# Substitutions in a nanobody designed against an AMED_5909 family protein

The target, an AMED_5909 family protein from Pseudonocardiaceae: MDERRPAAVWQDVQACQTLMQVHEALARLRPPKGADAARWVTYRRRSAAAYEQIADIDRGHHHEALYWAQRERTQANEIARHGVPKPGGSGAGQS

The starting nanobody, numbered sequentially along its chain: EVQLVESGGGLVQAGGSLRLSCAASGFTISNAIIYWYRQAPGKEREWVAAIITEDLLSYADSVKGRFTISRDNSKNTVYLQMNSLKPEDTAVYYCNVIREPNFFDLEFYWGQGTQVTVSS

Structure prediction before any mutation:
């Protein structure tokens, strides 16, 4: 991992008071494109937990936050079963 | 590139109606999650309505029954129909888009806002 990335920490997510703040904090914590499946699964599962937490804090977005939580869990399960997709690739080598 | 442009704001008397538009370019709205927010002077930004999926729309309690969010995929535009407007609805209205164009990338955009002023 490149340790020169800005210091985004999961504490920022835990301090959020609105769903929008959670969206923005999670965007900063997104793994780099080369990260392996374990890192992506961890990110997606922790994101799901963050959305579940904000559902009870930002109550005007309760059902929407739970929708996002389930979306993240679904993505984590997909990665755990099938690995990460390859980055978009019109591969060379068909000639 | 992605752009969001809100329009349709203006001055209206209480009880009147306005239709806000959020025109998107650079992506299709059919696969995006779209919010309307508003911010009155001196107040925190407040969510108003959302399209999460074709079957999942949500509204803040303060606007339920008066506001309707909708999407026209052929025009790549989201609308907020605001009826029975009250002075309390006075705010700058913003649209916001969240999308994942592929597995790795997250895109997160705000429009610049459109002013709605409801006079008594």
């Amino acid at each position: 991992m490149d340790e020169r990335r800005p210091a985004a920490v999961w504490q920022d997510v835990q301090a959020c008071q609105t769903l929008m703040q959670v969206h923005e904090a999670l965007a900063r914590l997104r793994p780099p494109k080369g990260a392996d499946a374990a890192r992506w699964v961890t990110y997606r599962r922790r994101s799901a937990a963050a959305y579940e937490q904000i559902a009870d804090i930002d109550r005007g977005h309760h059902h929407e936050a739970l929708y996002w939580a389930q979306r993240e869990r679904t993505q984590a399960n997909e990665i755990a079963r099938h690995g990460v997709p390859k980055p978009g690739g019109s591969g060379a080598g068909q000639s | 590139e992605v752009q969001l442009v809100e329009s349709g704001g203006g001055l209206v008397q209480a009880g009147g109606s306005l239709r806000l538009s959020c025109a998107a370019s650079g992506f299709t709205i059919s696969n995006a999650i779209i919010y309307w927010y508003r911010q009155a002077p001196g107040k925190e930004r407040e969510w108003v309505a959302a399209i999460i999926t074709e079957d999942l729309l949500s509204y803040a309690d303060s606007v339920k029954g008066r506001f309707t969010i909708s999407r026209d995929n052929s025009k790549n535009t989201v609308y907020l129909q605001m009826n029975s407007l009250k002075p309390e609805d006075t705010a700058v209205y913003y649209c916001n888009v969240i999308r994942e164009p592929n597995f790795f990338d997250l895109e997160f955009y705000w429009g610049q806002g459109t002013q709605v002023t409801v006079s008594s």

All structures and effects described here were predicted by modelling, and none was checked by experiment.

Trial 1. Y35W+F108Y was applied to the starting design, the first reference. In CDR1, Tyr35 lay against target Met20 and Glu64 and hydrogen-bonded to His23 and Glu64; in CDR3, Phe108 rested on target His23 and Glu24. The variant ranked worse. It could not be placed reliably, perhaps because tryptophan is bulkier and lacks tyrosine's hydroxyl, though either substitution could have been responsible.

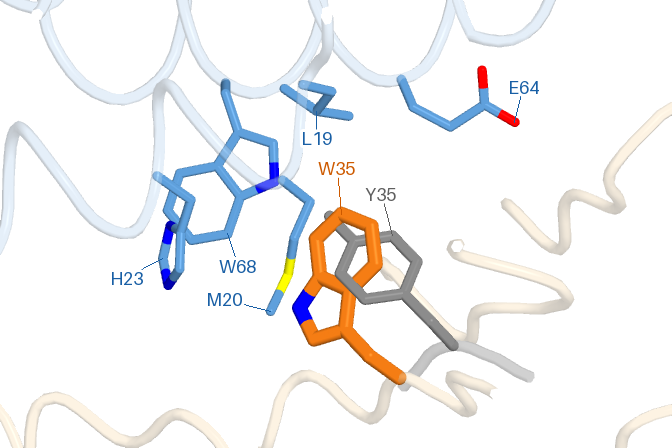
Y35W near target Met20, His23 and Glu64, with the old side chain gray, the new one orange and target residues blue. The close-ups each come from a single predicted structure, whose polar contacts are dashed; the discussion ignores those that don't recur across predictions.

Trial 2. D105S+L106P altered CDR3, where Asp105 formed a salt bridge with target Lys33 and Leu106 covered target Ala27 and Arg30. The calculation disfavored the pair. No dependable binding mode emerged; the lost charge or proline's restriction of the backbone may have contributed.

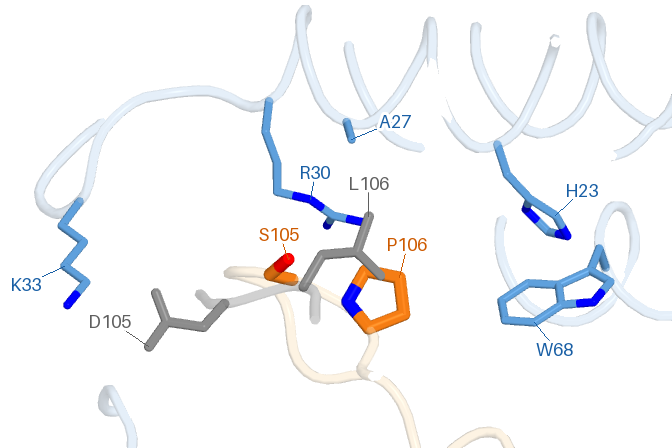
L106P and D105S beside target Ala27, Arg30 and Lys33.

Trial 3. S58F+I98F replaced a CDR2 serine that only grazed target Glu64 and a CDR3 isoleucine that sat against target His23 and Trp68. The variant ranked far better and became the reference. Phe58 reached target His63 and Glu64 and Phe98 kept the isoleucine's partners, while binder Thr53 lost touch with target Tyr67. Both rings plausibly buried more surface against the target's helices, but their shares of the gain could not be separated.

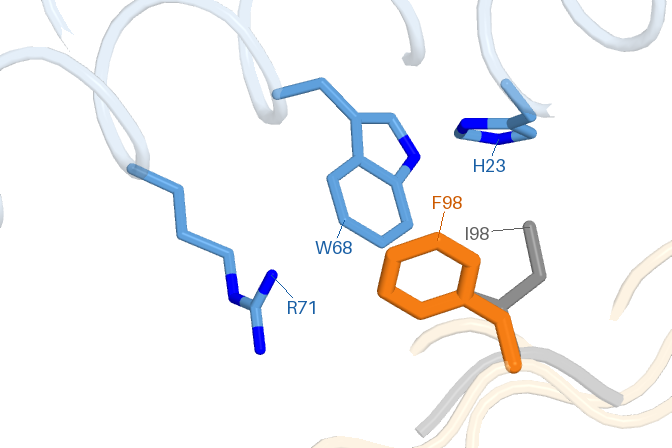
I98F with target His23, Trp68 and Arg71.

Trial 4. Y35N+D105I changed Tyr35, which leaned on target Met20, His23 and Glu64 and hydrogen-bonded to the latter two, and Asp105, which in this reference only brushed target Arg30 and Lys33. The modelled interaction got weaker. Asn35 retained just a hydrogen bond to Glu64, and Ile105 stayed peripheral. Binder Trp47 gained contacts with target Gly60 and His61, but binder Phe104 and Phe108 lost some of theirs. Asparagine was probably too short to fill the tyrosine's space.

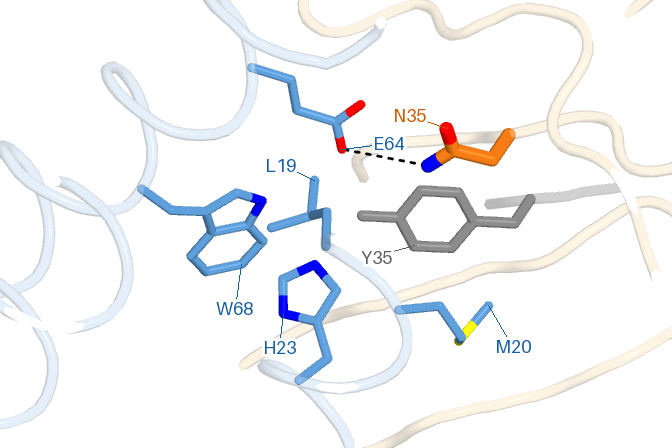
Y35N among target Met20, His23, Glu64 and Trp68.

Trial 5. I52K+F58E+D105F involved Ile52 of CDR2, which contacted target Glu64 and Tyr67, Phe58 on target His63 and Glu64, and the lightly engaged Asp105. Together they were predicted to impair binding severely. The model found no convincing complex. Two nonpolar contacts had been exchanged for charges, and Glu58 might have been repelled by target Glu64.

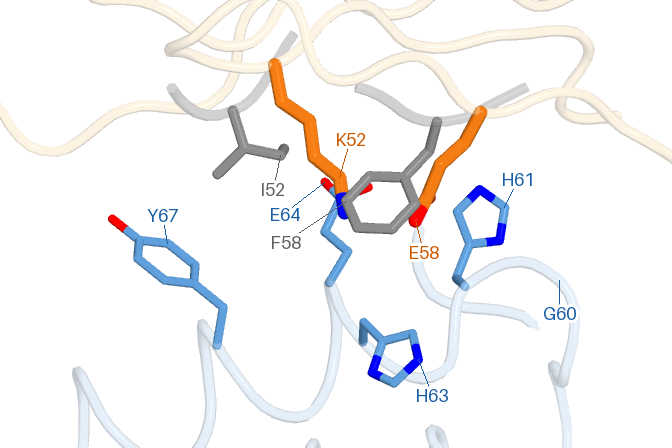
I52K and F58E near target His63, Glu64 and Tyr67.

Trial 6. F103L+D105Q again changed the peripheral Asp105, along with Phe103 of CDR3, whose ring nestled among target Trp40, Ile79, Val84 and Pro85 while its backbone hydrogen-bonded to Arg30. This combination ranked worse. Leu103 shifted to target Gln75, Ile79 and Gln94, with backbone bonds to Arg44 and Gln94, and Gln105 hardly engaged. Leucine seemed a poorer match for the hydrophobic cluster that had held the ring.

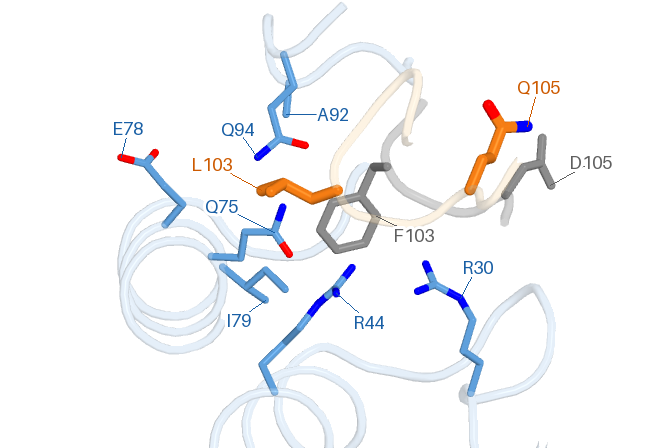
F103L and D105Q with target Arg30, Arg44, Gln75, Ile79 and Gln94.

Trial 7. F58D+E100Q+F103I took Phe58 from target His63 and Glu64, Phe103 from the cluster around target Trp40, and Glu100 of CDR3 from salt bridges with target Arg30, Arg44 and Arg71, near the like-charged Glu72. The calculation strongly disfavored the variant. Its placement was uncertain. Neutral glutamine cannot form salt bridges, a likely cost, but the loss of two rings confounded that reading.

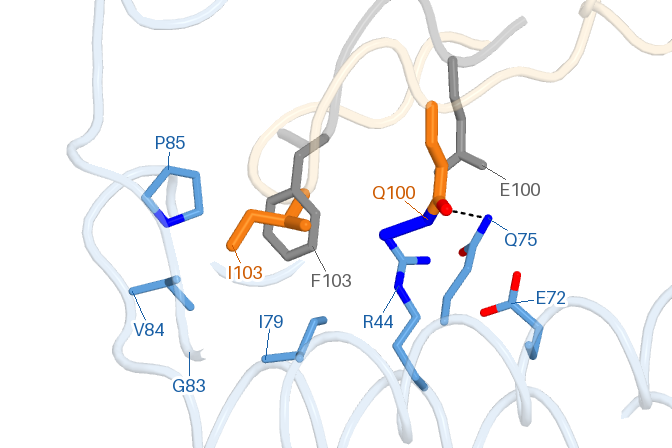
F103I and E100Q near target Arg44, Glu72, Ile79, Val84 and Pro85.

Trial 8. F98L+D105E exchanged the ring lying on target His23 and Trp68 and lengthened the acid at the edge of target Arg30 and Lys33. The pair was predicted to diminish binding. Both new residues kept the same partners, though binder Phe104 lost target Val84. The contacts explained little, but leucine may have covered the aromatic side chains less well than a flat ring.

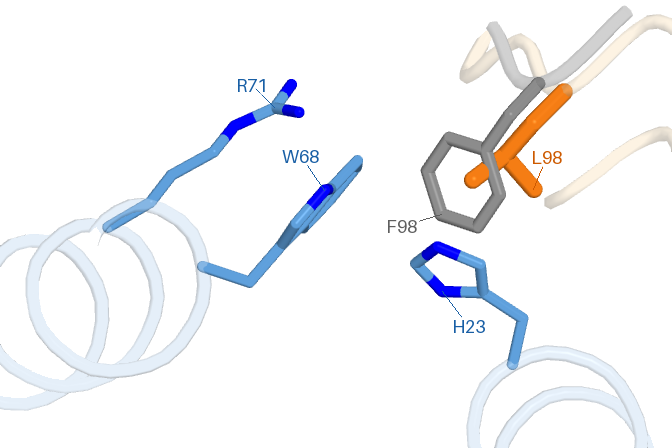
F98L facing target His23, Trp68 and Arg71.

Trial 9. F103P+F104I replaced neighboring CDR3 rings, both of which contacted target Trp40, Val84 and Pro85 and made backbone hydrogen bonds to Arg30. Phe104 also reached target Lys33, Lys86 and Pro87. The design ranked far worse. No trustworthy pose was found, plausibly because smaller side chains could not fill this broad patch and proline constrained the loop.

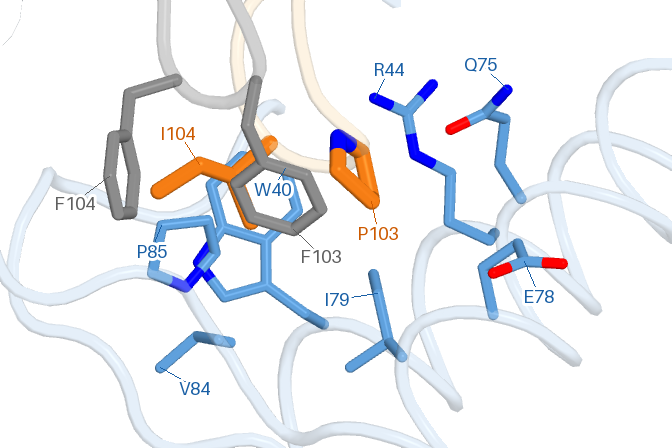
F104I and F103P by target Trp40, Ile79, Val84 and Pro85.

Trial 10. I33P+D105I combined a change to Ile33 of CDR1, which touched target Trp68, with another at the marginal Asp105. The modelled interaction got much weaker. Pro33 made no lasting contact and Ile105 only skimmed target Arg30, while binder Tyr35 and Phe58 lost packing against target His23 and His63, respectively. Proline may have distorted CDR1 and unsettled the nearby tyrosine.

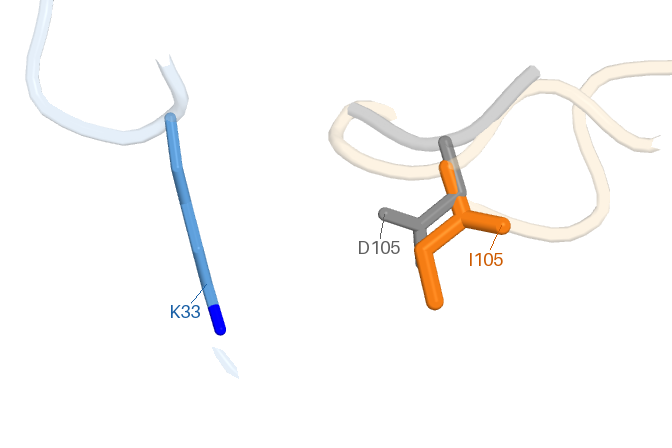
D105I next to target Lys33.

Trial 11. F103Y+F104L returned to the two rings that lay between target Trp40 and the loop from Val84 to Pro87. A large loss of binding was predicted. The complex could not be modelled with confidence. An added hydroxyl at 103 may have suited the nonpolar surroundings poorly, or leucine at 104 may have covered too little.

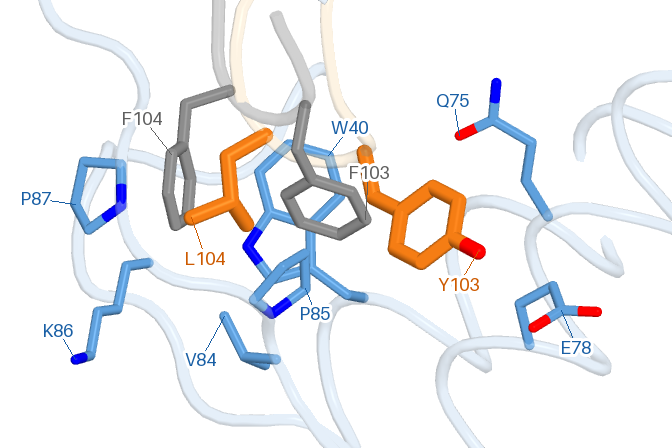
F103Y and F104L with target Trp40 and the Val84 to Pro87 loop.

Trial 12. I33T+D105T+L106V changed Ile33 on target Trp68, Asp105 at the fringe of target Arg30 and Lys33, and Leu106 on target Ala27 and Arg30. The calculation favored this set, which became the reference. Thr33 and Val106 preserved their predecessors' contacts, Thr105 just brushed Arg30, and binder Ile52 gained contact with Trp68. Compact side chains may have let the surfaces settle closer, although no single substitution could be credited.

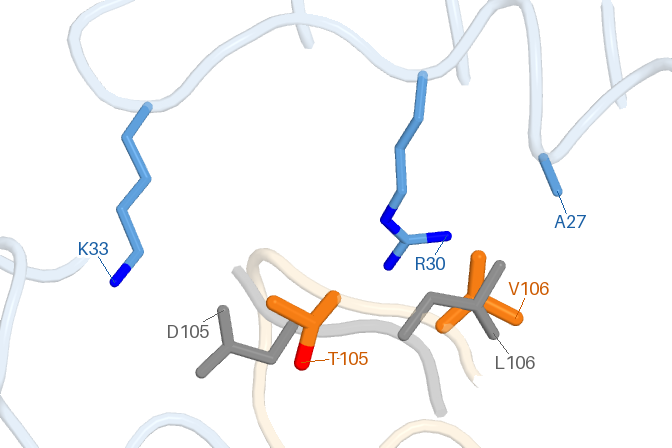
L106V and D105T alongside target Ala27, Arg30 and Lys33.

Trial 13. F98W+N102P enlarged the ring on target His23 and Trp68 and replaced Asn102 of CDR3, which scarcely met target Arg30. The result ranked far worse. Trp98 kept both partners, and Pro102 contacted target Gln75 and made backbone bonds to Arg30 and Arg44. Binder Glu100 and Pro101 also gained backbone bonds, but Phe103 lost its own to Arg30, and Phe108 left target His23 and Ala27. The new bonds apparently did not compensate for rearranging CDR3.

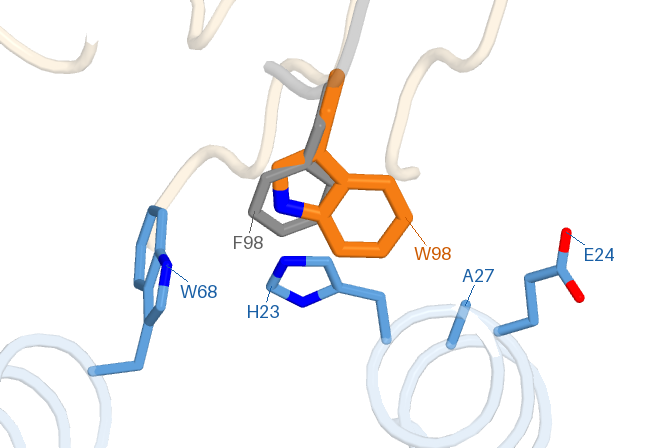
F98W amid target His23, Glu24, Ala27 and Trp68.

Trial 14. Y35F+L56M+F98M removed the Tyr35 hydroxyl near its hydrogen-bond partners, target His23 and Glu64, and put methionines in place of CDR2's Leu56, on target Tyr67, and Phe98, on target His23 and Trp68. Predicted binding was greatly diminished. The nanobody had no well-defined position. Lost hydrogen bonds were one plausible cause, and the flexibility of methionine another.

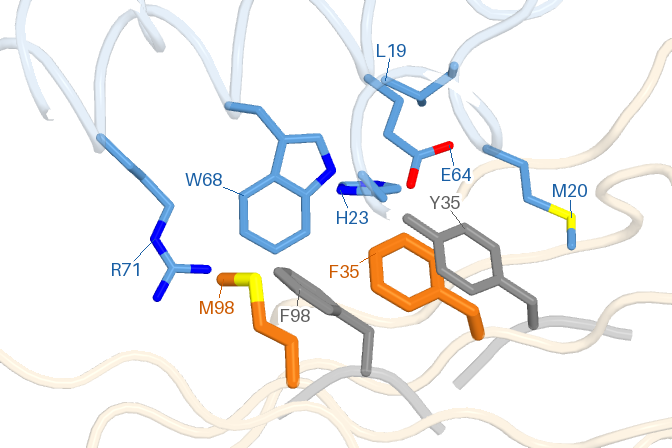
Y35F and F98M near target His23, Glu64 and Trp68.

Trial 15. F103H+F104I+F108R changed both rings beside target Trp40 as well as Phe108, which now spanned target Met20, His23, Glu24 and Ala27. The variant was heavily disfavored by the calculation. It yielded no reliable pose, so nothing supported a pairing of Arg108 with Glu24. Too much hydrophobic contact had probably been given up at once.

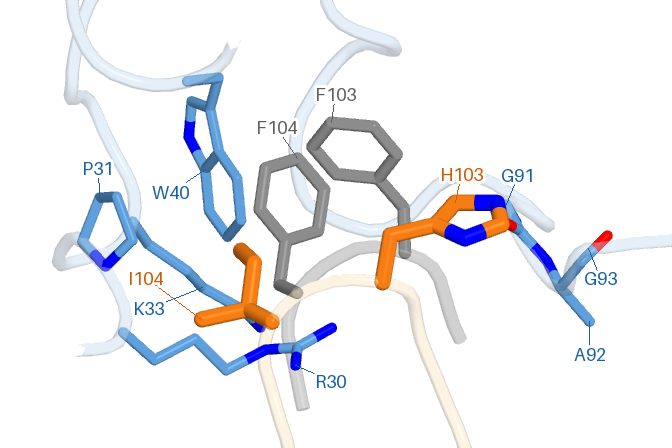
F103H and F104I near target Arg30, Lys33 and Trp40, with the variant laid onto the earlier design's pose.

Trial 16. F98D+F108Y altered two rings that shared target His23, with Phe98 also touching target Trp68 and Phe108 extending from target Met20 to Ala27. The modelled interaction weakened. The nanobody adopted a different pose, in which Asp98 formed a salt bridge with target Arg46 and Tyr108 made only glancing contacts. Burying an acid against Trp68 may have made the original arrangement unfavorable.

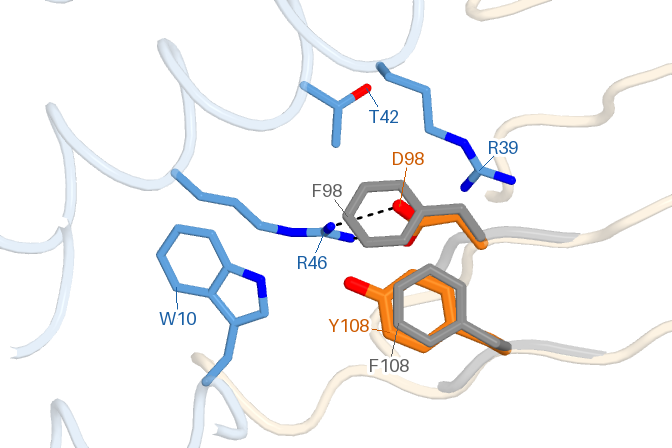
F108Y and F98D near target Trp10, Arg39 and Arg46, with the old binder laid onto the new pose.

Trial 17. E54D+F108I shortened Glu54 of CDR2, which had no persistent target contact, and replaced Phe108 on target Met20, His23, Glu24 and Ala27. The pair was predicted to improve binding and became the reference. Asp54 remained uninvolved, and Ile108 touched only His23 and Glu24. The contacts did not explain the gain; isoleucine may have fitted the helix more easily, or Asp54 may have acted indirectly.

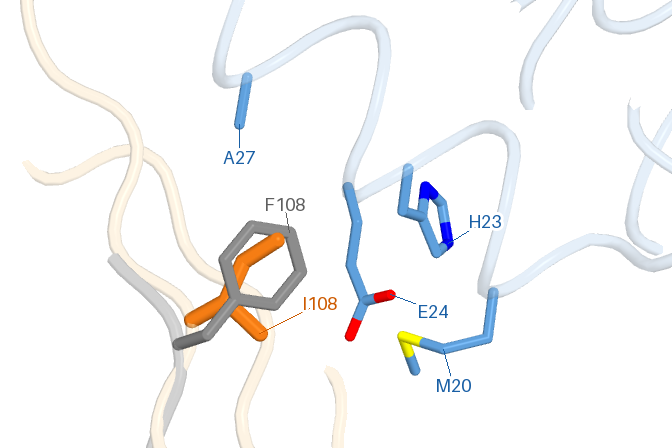
F108I with target Met20, His23, Glu24 and Ala27.

Trial 18. F58L+F103L+T105I replaced Phe58 on target His63 and Glu64, Phe103 in the cluster around target Trp40, and Thr105 at the edge of target Arg30. The design ranked much worse. Leu58 kept only Glu64, Leu103 kept only target Pro85, and Ile105 added little. Binder Glu100 lost its salt bridge to Arg30, although binder Thr53 and Trp110 picked up contacts. The leucines apparently lacked the reach of the rings.

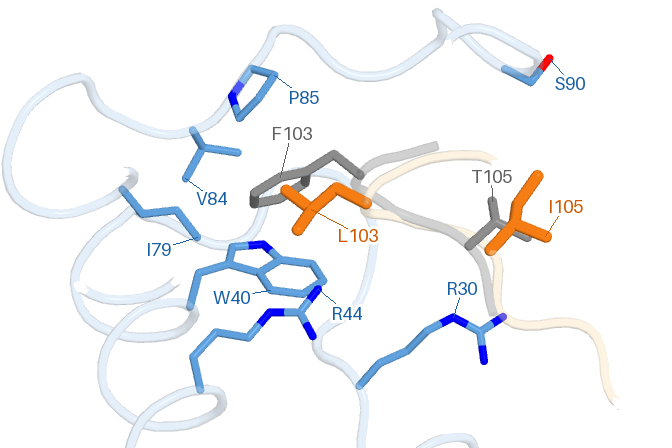
F103L and T105I near target Arg30, Trp40, Ile79, Val84 and Pro85.

Trial 19. Y35R+N102I changed Tyr35, still set against target Met20, His23 and Glu64, and Asn102, which grazed target Arg30. The substitutions were predicted to impair binding sharply. Arg35 hydrogen-bonded to His23 and formed a salt bridge with Glu64 but lost the ring's packing. Ile102 made no stable contact, and binder Phe104 lost target Lys86. A charge pair seemed a poor replacement for a snug aromatic ring.

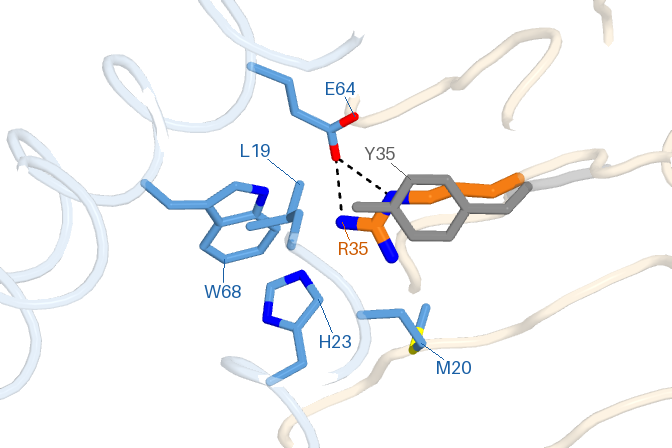
Y35R among target Met20, His23, Glu64 and Trp68.

The best design came from trial 17 and carried I33T+E54D+S58F+I98F+D105T+L106V+F108I. It ranked far better than the start, and its interface was predicted with confidence.

Its sequence: EVQLVESGGGLVQAGGSLRLSCAASGFTISNATIYWYRQAPGKEREWVAAIITDDLLFYADSVKGRFTISRDNSKNTVYLQMNSLKPEDTAVYYCNVFREPNFFTVEIYWGQGTQVTVSS

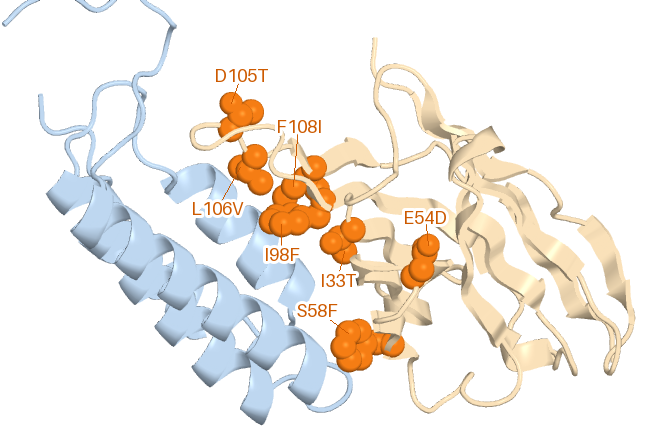
The final complex, with the target pale blue, the binder pale orange and side chains that differ from the start as orange spheres.

Substitutions were always made in groups, so preferences at single positions remain inferences. Along the target's helices, the predictions favored binder Tyr35, combining packing with hydrogen bonds to target His23 and Glu64, and phenylalanines at 58, over target His63 and Glu64, and at 98, over target His23 and Trp68. Binder Ile52 and Leu56 covered target Tyr67, framework Tyr37 and Trp110 flanked target Met20, and framework Trp47 met target His61. In CDR3, the favored designs kept an acid at 100 for target Arg30, Arg44 and Arg71, and phenylalanines at 103 and 104 for target Trp40 and the adjacent loop.

Compact, branched side chains suited binder positions 33, 106 and 108, and the barely engaged position 105 did not need a charge. The calculations disfavored every variant that replaced Tyr35 or the phenylalanines at 58, 98, 103 or 104, and every one that introduced proline into a binding loop. Above all, they favored keeping well-fitted aromatic rings over trading them for charges or extra hydrogen bonds.